# Shaping a minibinder against a DUF1428 family protein

The site on this DUF1428 family protein from Bacillaceae mixes two kinds of chemistry. Its helices present tyrosine, methionine and leucine side chains that favor burial, beside lysines and carboxylates that are costly to take out of water. A binder has to accommodate both.

Target sequence: MYTVLCFFRVKKKNVEQFVKMTRKSGDILESHGTISHHVYFSNMLTGRQGSMGVLNLMEVDEDEELLMAQSVFNSEDHYYEVMKSVKSNDMIHYLDEYLKDLVEMTRVVTSSFTTKHPQ

Starting minibinder, 91 residues: NNPTPEEIRQKKEDMKVFKDLNALVDRVFDLLDASPSLANQAEARRILAEFKRKVAEYASKASKTVLGIAAVMVRRQEQAIADAAEEDARQ

The predicted pose of the binder on its target:
Amino acid sequence: MYTVLCFFRVKKKNVEQFVKMTRKSGDILESHGTISHHVYFSNMLTGRQGSMGVLNLMEVDEDEELLMAQSVFNSEDHYYEVMKSVKSNDMIHYLDEYLKDLVEMTRVVTSSFTTKHPQ
Amino acid sequence: NNPTPEEIRQKKEDMKVFKDLNALVDRVFDLLDASPSLANQAEARRILAEFKRKVAEYASKASKTVLGIAAVMVRRQEQAIADAAEEDARQ
């Protein structure tokens, strides 16, 4: 399994529109082979049982919400296949450009994780 | 290498068209997701008619790419209304 997590700091006034656009992009990804795509709202951002909370790592302004999008793929190779497949999709291009109007791209945090231990 | 002034203007116009049409699509799906009722089906059809009128208004200034996306949006709205009618009839 190969999982991509993206964290977005979204102005509260834009959250509804951002979620709609991101889910539409996710639907296109799923139609091109992505196993699953989900958008998550923040719930508990402070640490629990002695752990560090995500707010220690990411500054979220009072007028913002922290959202996370998760996309799951069979493998890293599968991820690149899907990305290549959607590259020519005109709809996803316009959705991605719209998302850039809703978030500050320099404040987006992207990460990837795998169940396969790297060598 | 750099986009021409006309390419910049066309991209800006296309994005405005996309956002306007997408807002209407969102209203249709919001109605039908809330309930597949006959009242919501009728309102969704009125919004789809407005969508089609706006596509006709935009046809002279939007790119073929955006107009192609608009055609996809029409088909998706038509399918959503048909699915809502089928769901409502099963009750």

All structures and outcomes here were computed, and none was confirmed by experiment. Each variant was built on and compared with the best design so far, called the reference.

## K11->F / V25->E

In binder helix 1, K11 grazed target E97 and V25 grazed target K24. Predicted binding was greatly reduced. The variant could not be placed reliably, so contacts could not show which change was responsible.

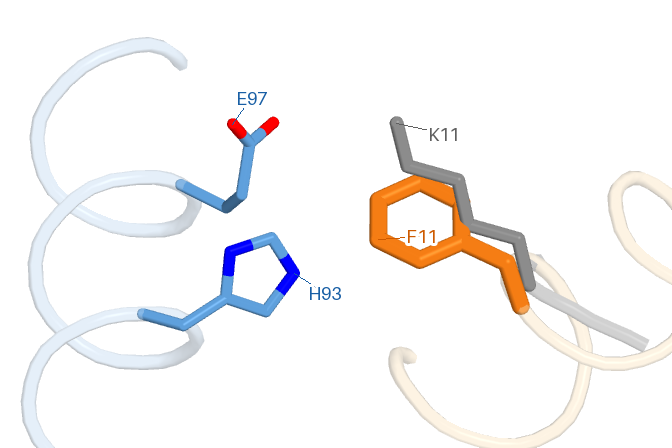
K11->F near target H93 and E97, overlaid on the earlier pose, with the old side chain gray, the new one orange and target residues blue. The close-ups each come from a single predicted structure, whose polar contacts are dashed; the text follows the consensus of the predictions, so the two can differ.

## D14->W / T65->R

Binder D14, in helix 1, lay against target Y94 and hydrogen-bonded to it, while T65, in helix 3, touched target D90. This variant was expected to be a much weaker binder. No dependable pose emerged. Two larger side chains may have crowded the site.

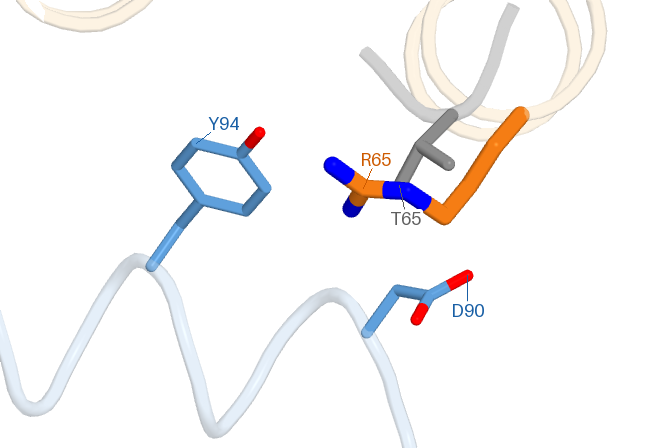
T65->R near target D90 and Y94, overlaid on the earlier pose.

## V25->E / V72->F

Binder V25 only brushed target K24, and V72, in helix 3, had no consistent partner. Predicted binding improved, and the variant became the reference.

E25 formed a salt bridge with target K24, and F72 rested on target M91. Binder R76 also gained a salt bridge to target D27, although binder D14 lost its hydrogen bond and binder F18 and N22 lost contact with target M91 and M21, respectively. Both new side chains plausibly helped, an acid meeting a lysine and a ring covering a methionine, but their shares could not be separated.

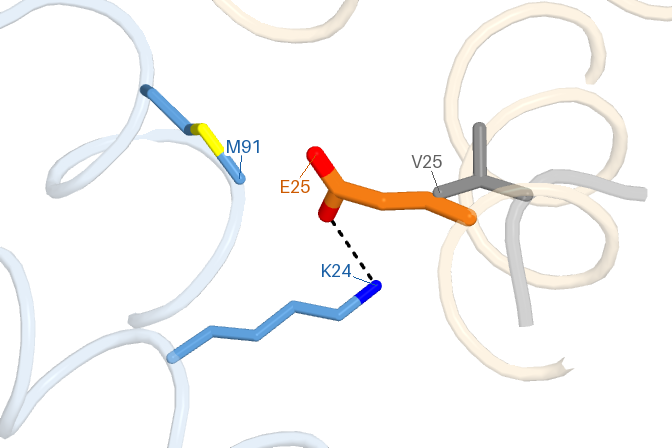
V25->E with target K24 and M91.

## K11->F / T65->R

Binder K11 now skimmed target H93 and Y94, and T65 still met target D90. The pair reduced predicted binding. F11 lay against target Y94 and E97, while R65 touched target Y94 and formed a salt bridge with D90. These added contacts did not explain the loss, a reminder that more contact need not mean a better fit.

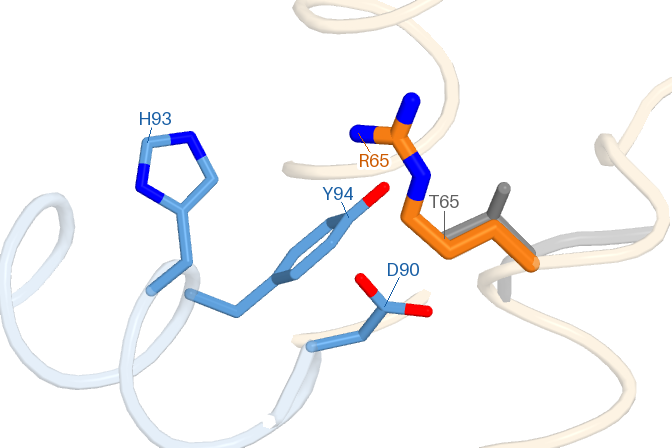
T65->R with target D90, H93 and Y94.

## M15->Y / T65->R

Binder M15, in helix 1, lay across target Y94 and E97, with T65 against target D90. Predicted binding fell sharply. Y15 kept the methionine's partners, reached target Y98 and hydrogen-bonded to target D101, while R65 paired with target D90. The contacts looked favorable, so the cost may have lain in seating both larger residues within this interface.

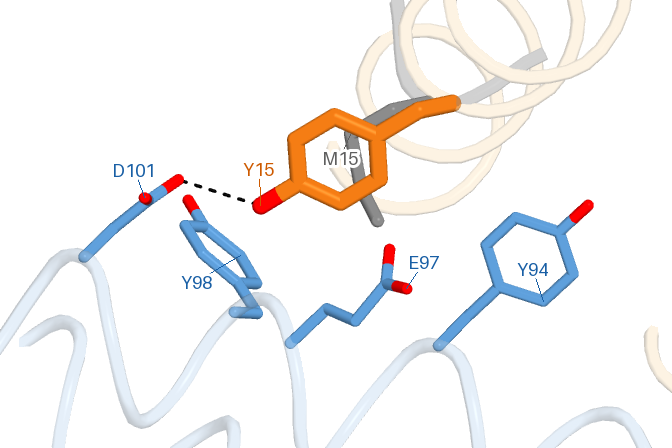
M15->Y with target Y94, E97, Y98 and D101.

## K11->F / I69->A

Binder K11 sat at the fringe, by target H93 and Y94, whereas I69, in helix 3, pressed against target D90, M91 and Y94. A much weaker binder was predicted, with no reliable pose. Every variant containing F11 had lost ground, which cast suspicion on it, though it was never tested alone.

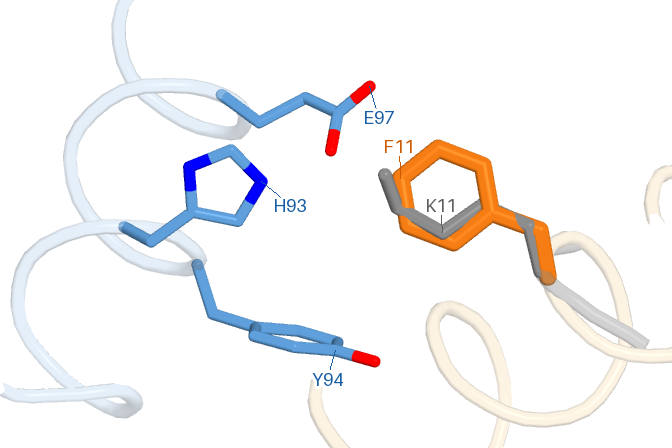
K11->F near target H93, Y94 and E97, overlaid on the earlier pose.

## E25->D

Binder E25, salt-bridged to target K24, was shortened by one methylene. Predicted binding was reduced. D25 kept the bridge, so glutamate's longer reach may have offered better geometry in this reference.

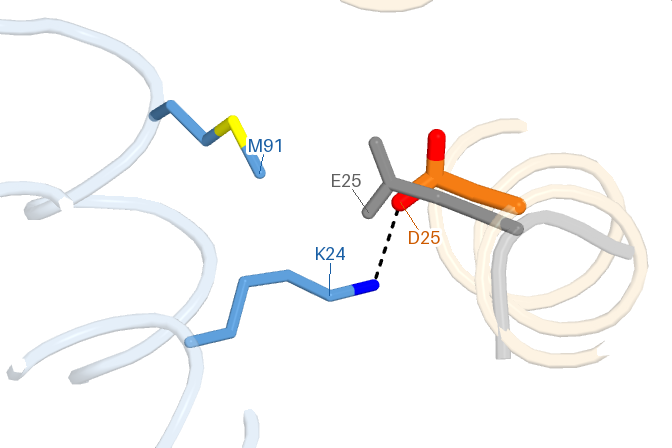
E25->D with target K24 and M91.

## M15->Y / I69->A

Binder M15 touched target Y94 and E97, and I69 touched target D90, M91 and Y94. Predicted binding improved greatly, and both changes were carried forward.

Y15 lay along target E97, Y98 and D101, hydrogen-bonding to D101, while A69 kept all of isoleucine's partners. Binder T65 reached target Y94, the backbone of binder V66 hydrogen-bonded to that tyrosine, and binder F72 reached target I28. Binder K19 lost its salt bridge to target D101. The small alanine probably let helix 3 settle closer. Each change had earlier lost with another partner, suggesting that context mattered.

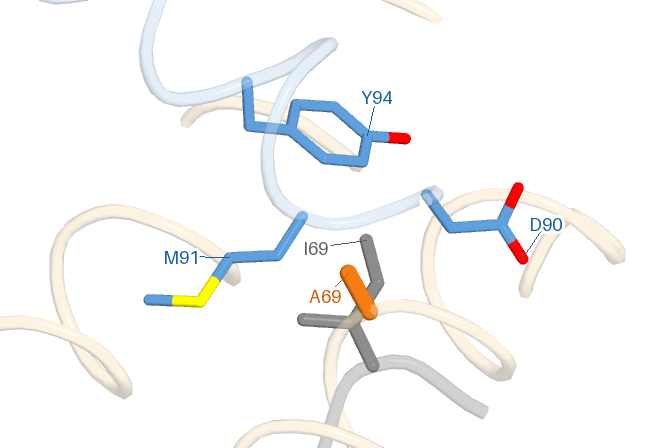
I69->A with target D90, M91 and Y94.

## D14->L / N22->L

In binder helix 1, D14 rested on target Y94 and N22 hydrogen-bonded to target K24. The double leucine variant was expected to be a far weaker binder. Its pose was uncertain. Leucine's side chain cannot accept a hydrogen bond from lysine, one possible cost, but the loss of D14 could also have mattered.

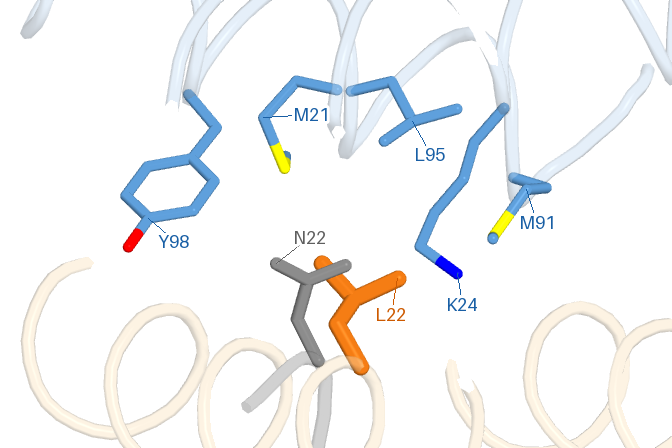
N22->L with target M21, K24, M91, L95 and Y98.

## T65->R

Binder T65 by now contacted both D90 and Y94 of the target. Arginine improved predicted binding, giving a new reference. R65 kept those partners and added target H93, although binder D33 lost a salt bridge to target R23. R65 made no salt bridge, so the gain probably came from packing its long side chain.

This design differed from the poorly performing M15->Y / T65->R variant only by I69->A. With Y15 and R65 present, the small residue was therefore decisive, perhaps by making room.

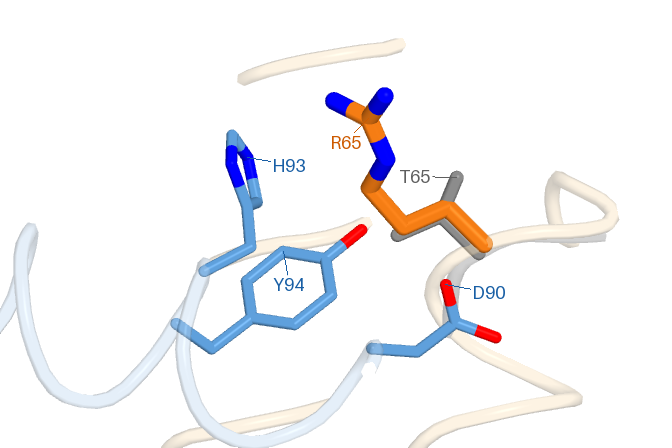
T65->R with target D90, H93 and Y94.

## D26->Q / R65->S

Binder D26, in helix 1, touched target K20 and formed a salt bridge with K24, while R65 covered target D90, H93 and Y94. Predicted binding dropped steeply. Q26 hydrogen-bonded to target Q17 and S65 to target Y94, apparently a poor exchange for a charge pair and broad packing.

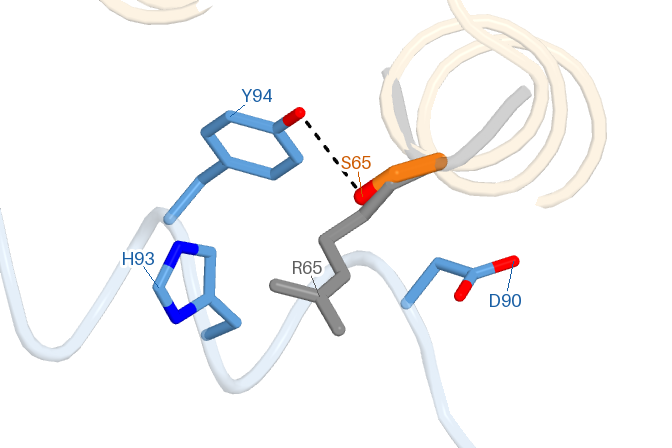
R65->S with target D90, H93 and Y94.

## E25->D / K64->R

Binder E25 paired with target K24, and K64, in helix 3, scarcely reached target D90. Predicted binding was essentially unchanged, so the reference stayed. D25 held the bridge and R64 remained marginal. Aspartate had been costly earlier, so either the altered interface tolerated it better or R64 offset it.

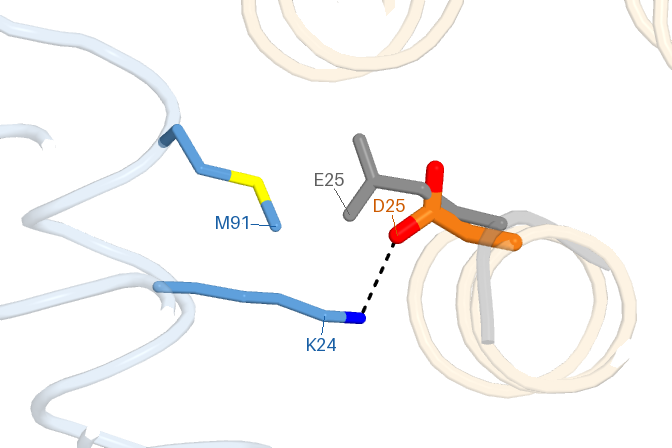
E25->D with target K24 and M91.

## R65->S / R76->Q

In binder helix 3, R65 covered target D90, H93 and Y94, while R76 lay against target K24 and M91 and paired with D27. The result was expected to be a much weaker binder. S65 hydrogen-bonded to target Y94, but Q76 found no lasting partner. Lost packing and a lost salt bridge were likely causes, though neither change was isolated.

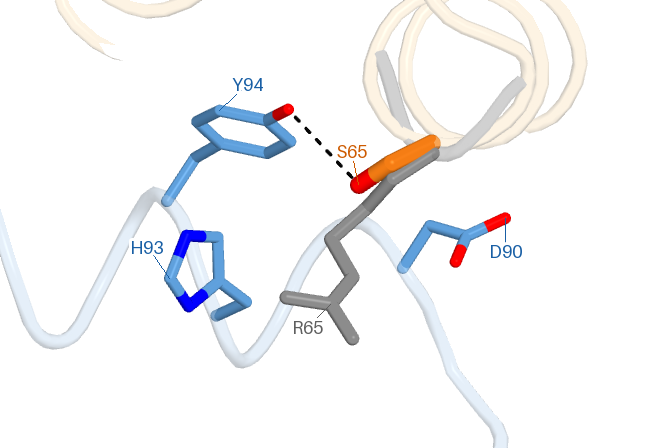
R65->S with target D90, H93 and Y94.

## D26->E

Binder D26 touched target K20 and paired with target K24. Lengthening it reduced predicted binding. E26 kept both interactions and added a hydrogen bond to target Q17, but binder F72 lost target N89 and binder R76 lost target K24. The longer acid may have nudged helix 3 out of place.

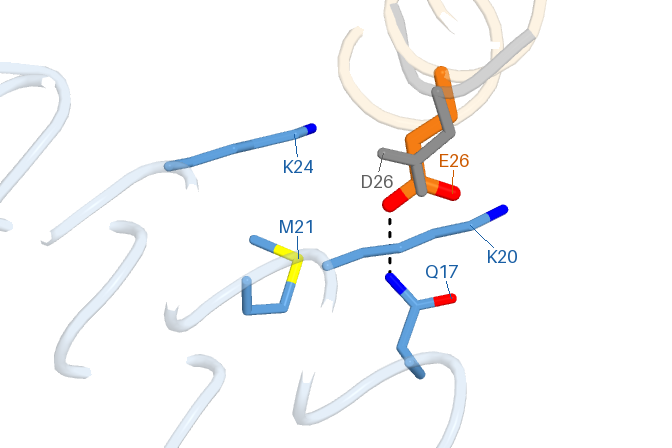
D26->E with target Q17, K20, M21 and K24.

## N22->K / E25->K

Binder N22 and E25 both held target K24, by a hydrogen bond and a salt bridge, respectively. Predicted binding was severely reduced, and no trustworthy pose remained. Two lysines facing another lysine probably replaced attraction with repulsion.

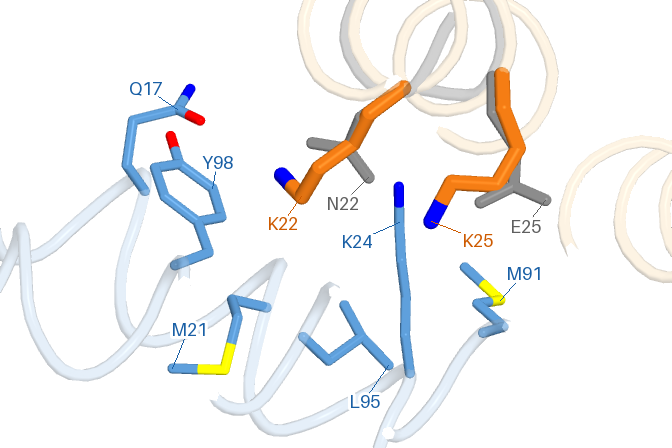
N22->K / E25->K near target Q17, M21, K24, M91, L95 and Y98, overlaid on the earlier pose.

## F18->W

Binder F18, in helix 1, nestled against target Y94 and L95. Tryptophan left predicted binding about the same and was not kept. W18 also reached target Y98, while binder D14 lost contact with target Y94, so gain and loss may have cancelled.

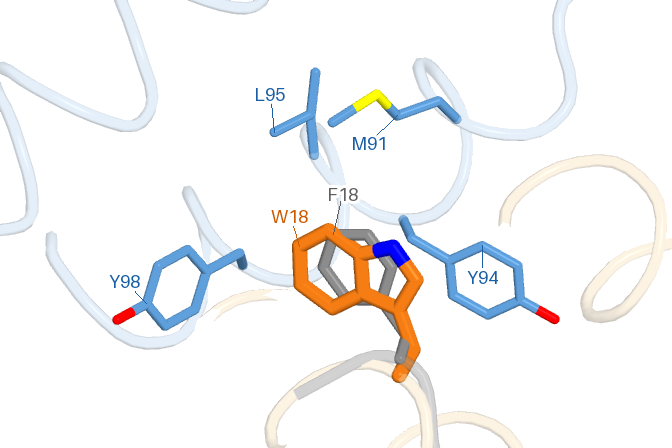
F18->W with target M91, Y94, L95 and Y98.

## A69->H / F72->A

Binder A69 sat against target D90, M91 and Y94, and F72 covered target I28, N89 and M91. A large reduction in predicted binding followed. The complex could not be modelled with confidence. Histidine may have overfilled a tight space, while alanine probably left a nonpolar patch uncovered.

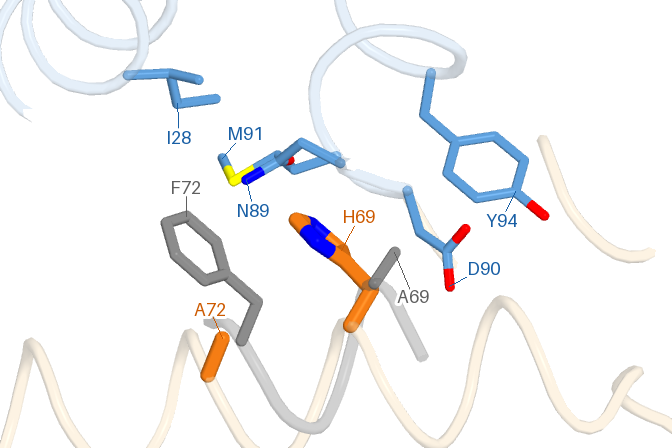
A69->H / F72->A with target I28, N89, D90, M91 and Y94.

## K11->N / K64->N

Binder K11 and K64 made only glancing contact with target E97 and D90, respectively. Predicted binding was about unchanged, and the reference was retained. N11 had no stable partner and N64 stayed marginal, suggesting that neither lysine contributed much.

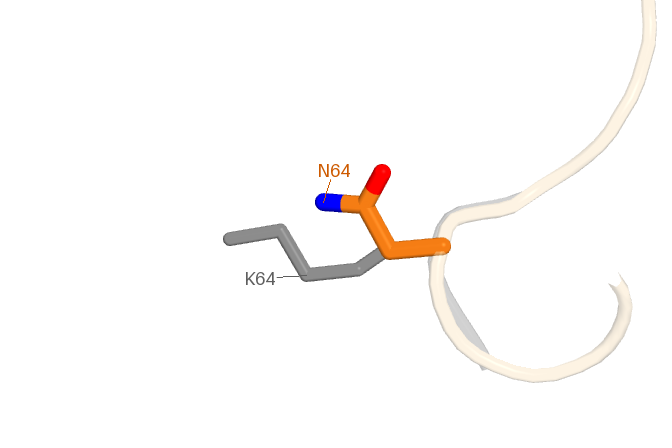
K64->N, with no target residue close enough to be drawn.

## D26->K / R76->K

Binder D26 lay by target K20 and paired with K24, while R76 touched target K24 and M91 and paired with D27. This variant was expected to be a far weaker binder. It had no reliable pose. Reversing a charge beside two target lysines seemed the likelier cause, although lysine might also have been a poor substitute for R76.

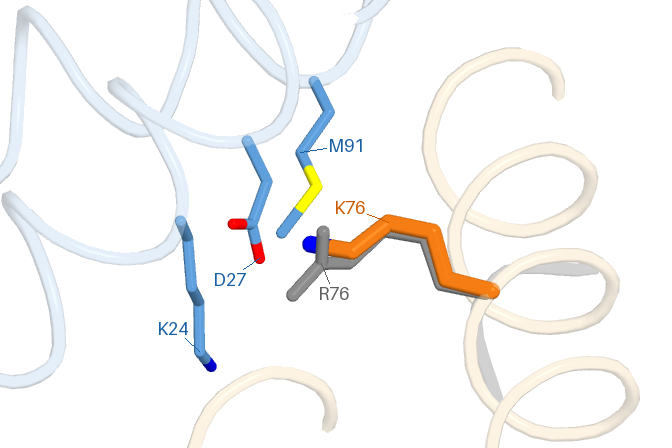
R76->K near target K24, D27 and M91, overlaid on the earlier pose.

## M15->Y / V25->E / T65->R / I69->A / V72->F

The best design was the reference established by T65->R alone, and it carried these five changes. Its predicted binding was greatly improved over the start, and its interface was modelled with confidence.

Final sequence: NNPTPEEIRQKKEDYKVFKDLNALEDRVFDLLDASPSLANQAEARRILAEFKRKVAEYASKASKRVLGAAAFMVRRQEQAIADAAEEDARQ

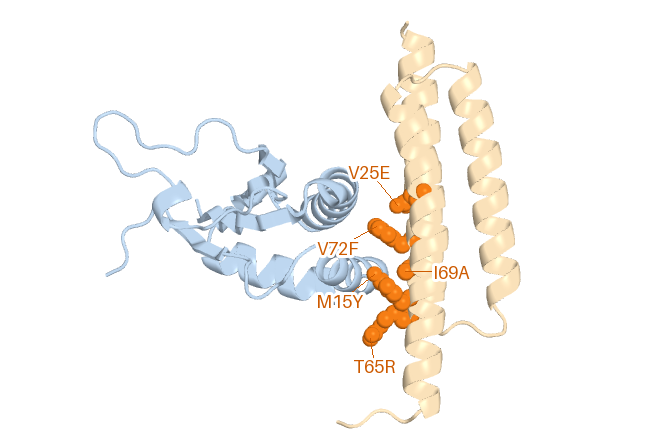
The final complex, with the target pale blue, the binder pale orange and the side chains that differ from the start as orange spheres.

## What this target wants from a binder

Opposite target K20 and K24, the predictions favored acids and hydrogen-bond acceptors, supplied by binder N22, E25, D26 and the untested D30. Aspartate was preferred at 26, while glutamate matched or beat aspartate at 25. Binder R76 supplied the opposite charge for target D27.

Around target M91, Y94 and Y98, the predictions favored large side chains combined with a small one. On the binder, that meant tyrosine at 15 reaching target D101, phenylalanine or tryptophan at 18, phenylalanine at 72 and alanine at 69. Arginine at 65 helped once Y15 and A69 were in place, and peripheral positions 11 and 64 tolerated asparagine.

The predictions argued against lysines facing the target's lysines, and against variants with phenylalanine at binder position 11, nonpolar replacements at 14 or 22, histidine at 69, or shorter side chains at 65, 72 or 76. Those warnings came from paired changes, so they apply most firmly to the combinations tried.